# Fitting a nanobody to a PqqD family protein

How can a binder bury greasy side chains on a surface where acids and histidines also need partners? That is the problem at this site on a PqqD family protein from Rhodospirillales, where helices, strands and loops mix polar and nonpolar residues. Nothing here is measured: all structures and outcomes come from computational prediction.

Target sequence: MPLKQSYTRRQGITEREIDDVIFLVNPDTDALYHLNPVGAALWRLLKDRTNGKEAADLICKAFPDADPTTVKTDIVKLMAEFFDHQLITIAEE

Starting nanobody: QVQLQESGGGLVQPGGSLRLSCAASGSSISTYTMGWYRQPPGKQREWVATIFPSGLKIYADSVKGRFAISRDNAKNTVYLQMNDLKPEDTAVYYCNAEKGLVASWGQGTQVTVSS

Numbering is sequential along each chain, without an antibody scheme. Each variant is compared with the parent sequence, the best design so far.

## CDR3 and its neighbours

Q: What does L56A/G100V/L101M do to the starting nanobody?

A: Predicted affinity falls sharply. In CDR3, M101 adds target L78, E81 and L87 to leucine's contacts, but V100 loses glycine's backbone hydrogen bond to target H85. In CDR2, A56 gives up target A66 and V71 for T70. Either loss might outweigh methionine's reach, though the effects cannot be separated.

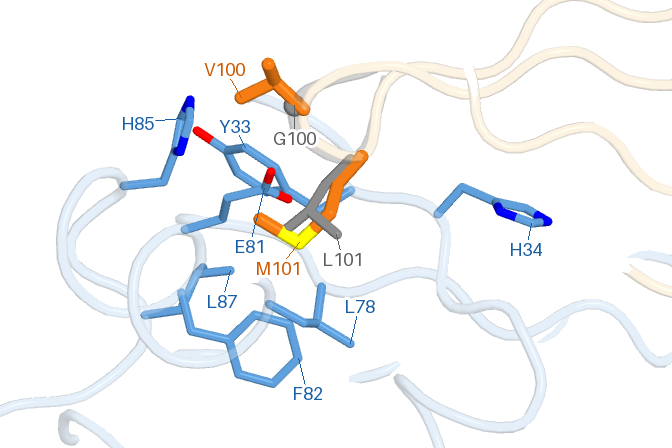
L101M and G100V near target Y33, F82 and H85, with old side chains gray, new ones orange and target residues blue. Only one of the repeated predictions is pictured each time, with dashes for its possible hydrogen bonds; the text counts only contacts that most of the models share.

Q: And L101F alone?

A: It comes out ahead in the prediction and becomes the parent sequence. Phenylalanine keeps leucine's contacts with target Y33, F82 and H85 and its backbone bond to H34, while adding L35, L78, E81 and L87. Fuller coverage of this largely nonpolar patch probably offsets the hydrogen bonds lost from binder Y37 and E98 to target H34, and from binder G100 to target H85.

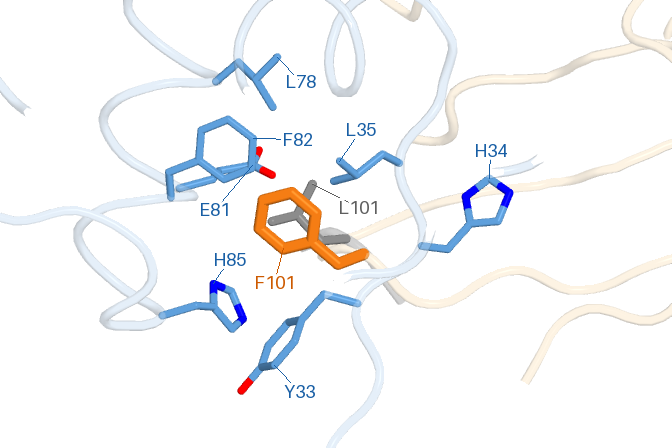
L101F among target Y33, L35, L78, F82 and H85.

Q: How does F52K/E98Y/F101Q fare?

A: It is predicted to be severely damaging, and the model cannot place the binder reliably. In the parent sequence, F52 rests on target N36 and V38, E98 hydrogen-bonds to N36, and F101 covers the nonpolar patch. All these positions change character, so none can be blamed alone.

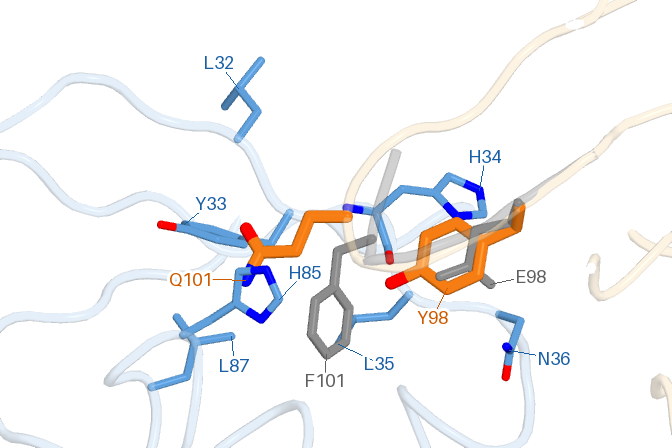
F101Q and E98Y laid onto the parent sequence's pose, near target Y33, H34 and N36.

## The flanks of CDR2 and CDR3

Q: What happens with I58N in CDR2?

A: Predicted affinity drops steeply, and the binding orientation becomes uncertain. Isoleucine lies against target P37 and F63. Their rings offer an amide little to bond with, so asparagine would probably shed water without compensation.

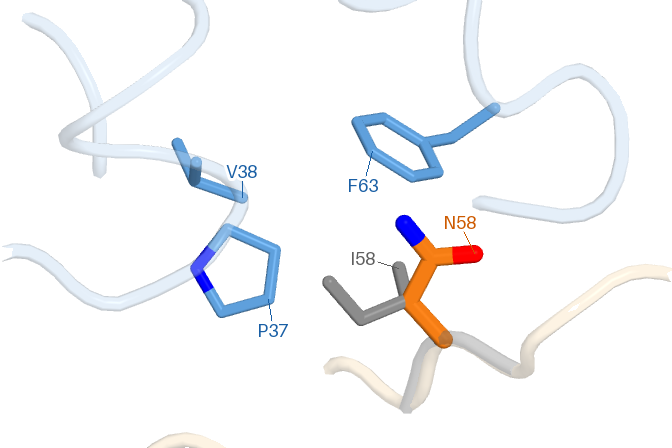
I58N laid onto the parent sequence's pose, beside target P37, V38 and F63.

Q: What about V102K in CDR3?

A: It is predicted to be tolerated, with no clear gain, and is not kept. Neither valine nor lysine makes lasting contact with the target, so the charge can presumably stay in water.

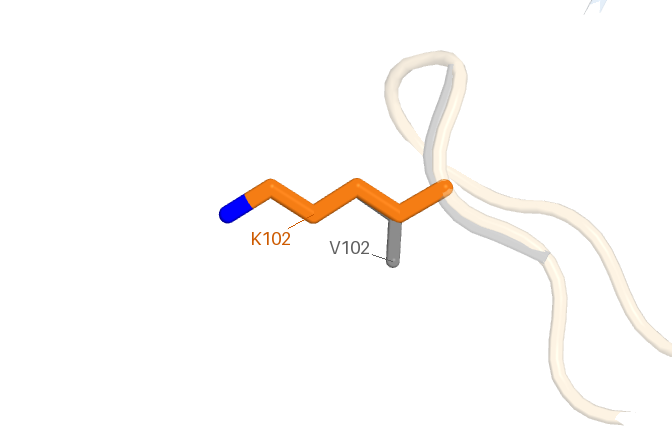
V102K, with no target residue close enough to be drawn.

Q: Does G100S change anything?

A: Predicted affinity is essentially unchanged, and glycine stays. Both residues only graze target E81 and H85, suggesting room for a small side chain but little for it to do.

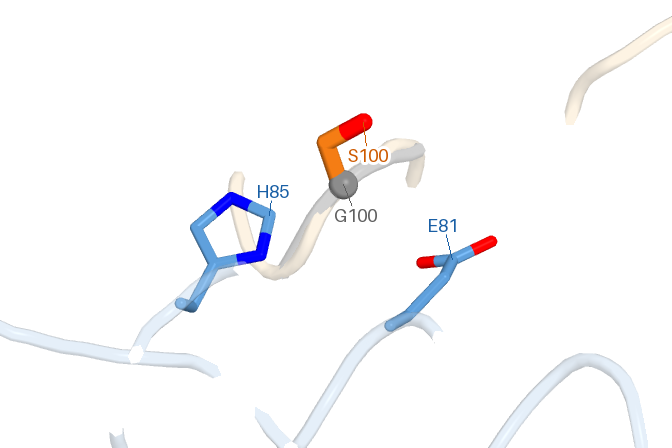
G100S beside target E81 and H85.

## Contacts around target H34, V38 and D74

Q: What follows from F52Y/F101Y/A103S?

A: The variant comes out far behind in the prediction, without a dependable binding geometry. Each substitution adds a hydroxyl at a packing position: 52 by target V38, 101 in the F82 patch and 103 against target H34. Burying unpaired hydroxyls could be the cost, but which matters is unresolved.

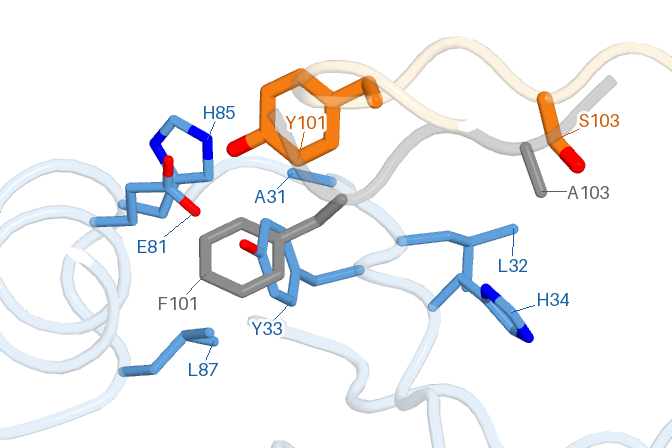
F101Y and A103S near target Y33, H34, H85 and L87.

Q: How does L56F/E98K/F101T compare?

A: A large loss of affinity is predicted, and no convincing complex emerges. Phenylalanine adds bulk where leucine meets target A66 and V71, lysine reverses the charge beside target H34 and N36, and threonine is probably too short to cover the F82 patch. Any of these could contribute.

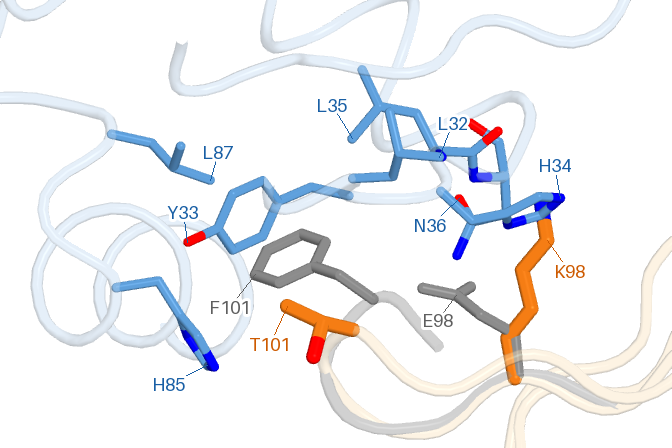
F101T and E98K laid onto the parent sequence's pose, near target Y33, H34 and N36.

Q: What is the effect of I58P?

A: It is predicted to be highly damaging. Proline still touches target F63 but loses isoleucine's contact with P37. It also lacks a backbone NH and may distort the binder's strand, so being nonpolar seems insufficient here.

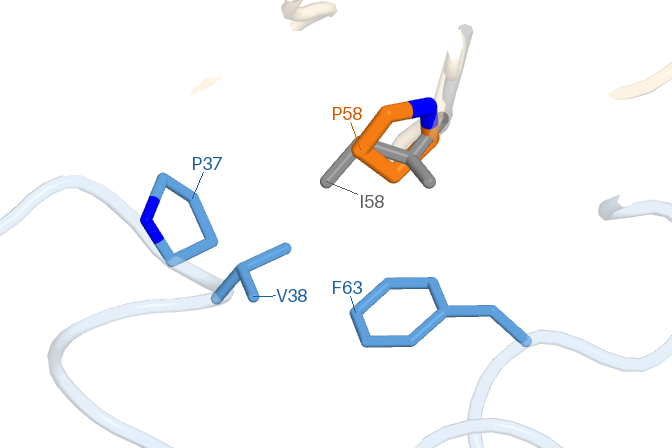
I58P beside target P37, V38 and F63.

Q: Where does F52W/G100E/A103R land?

A: Far behind in the prediction, with no trustworthy placement. Tryptophan may crowd phenylalanine's spot by target N36 and V38, glutamate brings negative charge near target E81, and arginine replaces a small contact with target H34. These remain possible causes only.

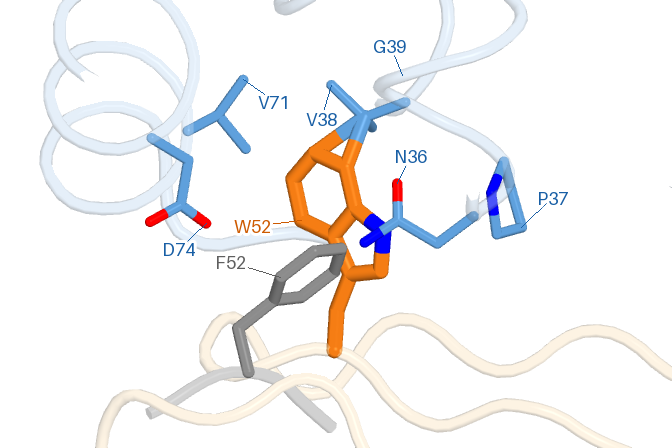
F52W near target N36, V38, V71 and D74.

Q: What does S54D do in CDR2?

A: Predicted affinity falls a long way, and the model no longer settles on an arrangement. Serine hydrogen-bonds to target D74. Aspartate would replace that donor with a like charge, making repulsion the likely explanation.

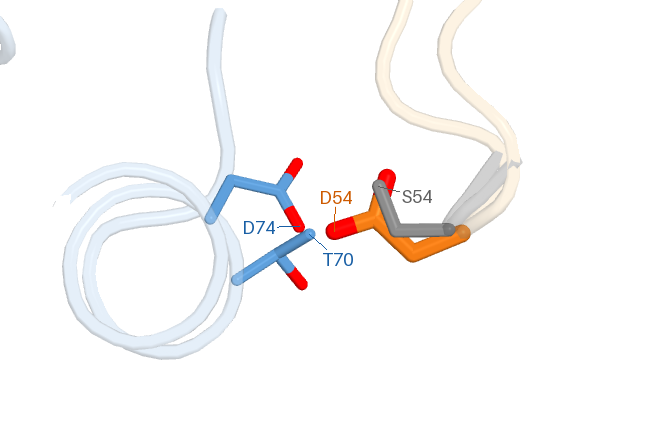
S54D laid onto the parent sequence's pose, near target T70 and D74.

## The target strand and helix faces

Q: How does E98D turn out?

A: It is predicted to be strongly damaging. Yet aspartate keeps glutamate's packing on target H34 and hydrogen bond to N36, and even gains a bond to H34. The contacts do not explain the result.

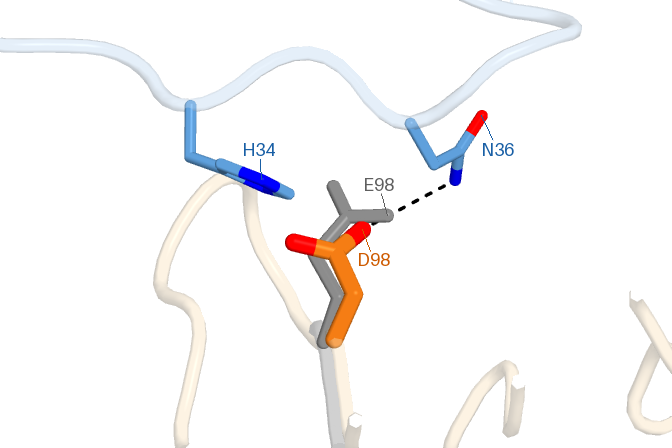
E98D beside target H34 and N36.

Q: What comes of A103M in CDR3?

A: It is predicted to be advantageous and joins F101 in the parent sequence. Alanine touches only target H34, whereas methionine also reaches V21, although binder E98 stops packing on H34. The long, flexible side chain probably buries more of the strands' nonpolar surface.

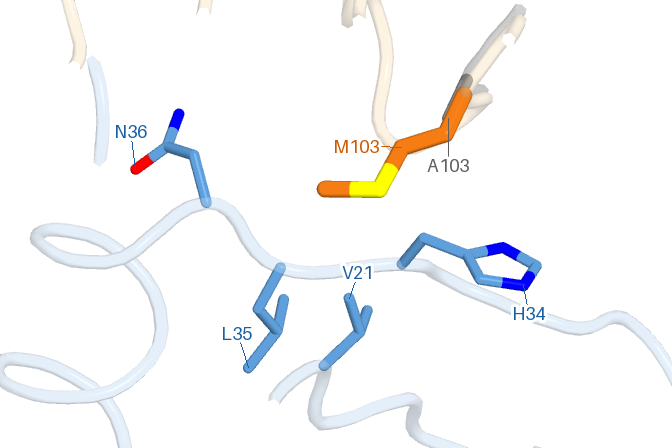
A103M near target V21, H34, L35 and N36.

Q: What about L56T/I58V/F101L?

A: Predicted affinity rises, and all three substitutions enter the parent sequence. T56 trades packing on target A66 and V71 for hydrogen bonds to T70 and D74. V58 keeps target F63 and exchanges P37 for V38. The restored L101 gives up target L35, L78 and L87 but retains the rest, including the backbone bond to H34.

Nearby, binder F52 shifts from target N36 toward D74, binder W47 gains target D20, and binder E98 replaces binder T33 in packing on target N36. Since leucine trailed phenylalanine earlier, the CDR2 changes plausibly supply the gain, but no variant isolates them.

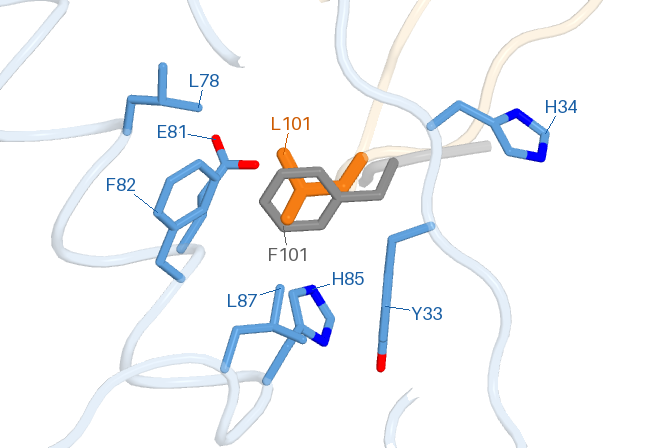
F101L among target Y33, E81, F82 and H85.

Q: How does L101N fare?

A: It comes out far behind in the prediction, and its position on the target is unresolved. Leucine packs against target Y33, E81, F82 and H85. Asparagine is similar in shape but polar, which suggests that this patch needs a hydrophobic occupant.

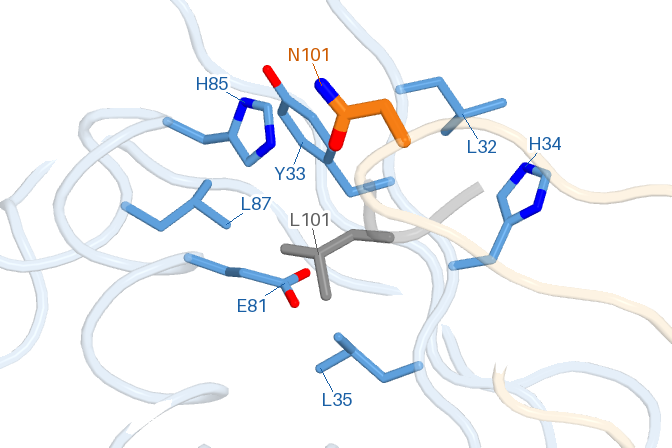
L101N laid onto the parent sequence's pose, near target Y33, H34 and H85.

Q: What results from T33F/S54K/K57L?

A: Predicted affinity falls heavily, with no reliable complex. Binder T33, in CDR1, only brushes target N36, as binder K57 does target A66, while S54 bonds to target D74. Lysine complements that acid's charge but may be too long, or phenylalanine may crowd N36. The cause stays open.

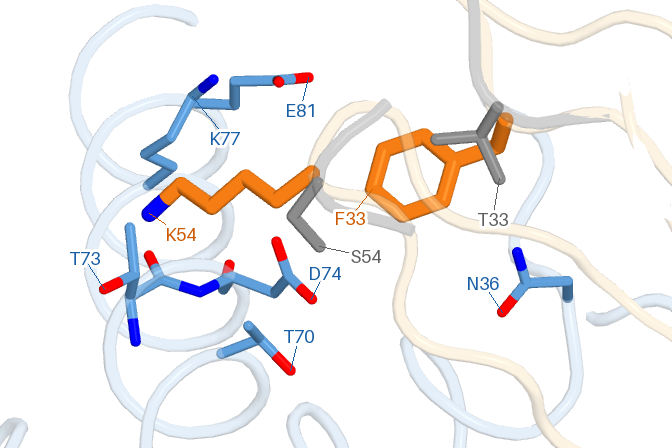
T33F and S54K laid onto the parent sequence's pose, near target N36, T70 and D74.

## The whole interface

The best design is the starting nanobody with L56T/I58V/A103M, position 101 having returned to leucine. It comes out far ahead of the start in the prediction, with a confidently modelled interface.

Final sequence: QVQLQESGGGLVQPGGSLRLSCAASGSSISTYTMGWYRQPPGKQREWVATIFPSGTKVYADSVKGRFAISRDNAKNTVYLQMNDLKPEDTAVYYCNAEKGLVMSWGQGTQVTVSS

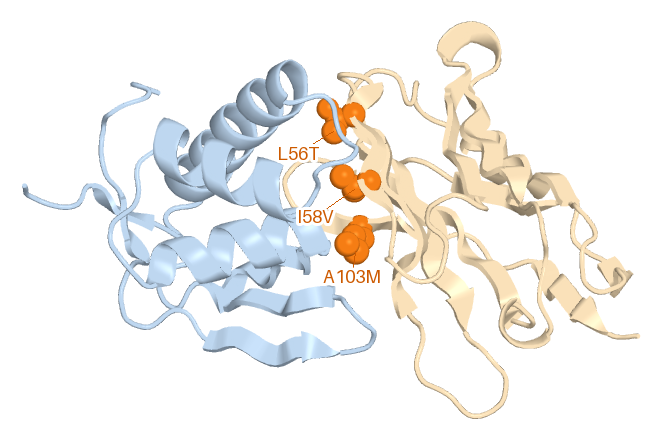
The final complex, with the target pale blue, the binder pale orange and side chains that differ from the start as orange spheres.

Q: What does this target want from a binder?

A: In CDR3, the predictions favor leucine or phenylalanine at 101, against target Y33, F82 and H85, with its backbone bonded to H34. They also favor methionine at 103, reaching target V21, and glutamate at 98, bonded to target N36. Binder 100 accepts serine and 102 accepts lysine, without benefit.

In CDR2, they favor small hydroxyl side chains facing target D74, namely S54 and, in the combination tested, T56. Position 58 suits a branched hydrophobic residue against target F63. Binder F52 covers target V38, though it is never varied alone. The unchanged framework residues Y37, R45 and W47 hold the target's D19 to V21 stretch.

The substitutions most clearly to avoid, each predicted to be very damaging alone, are asparagine at 58 or 101, proline at 58, and aspartate at 54 or 98.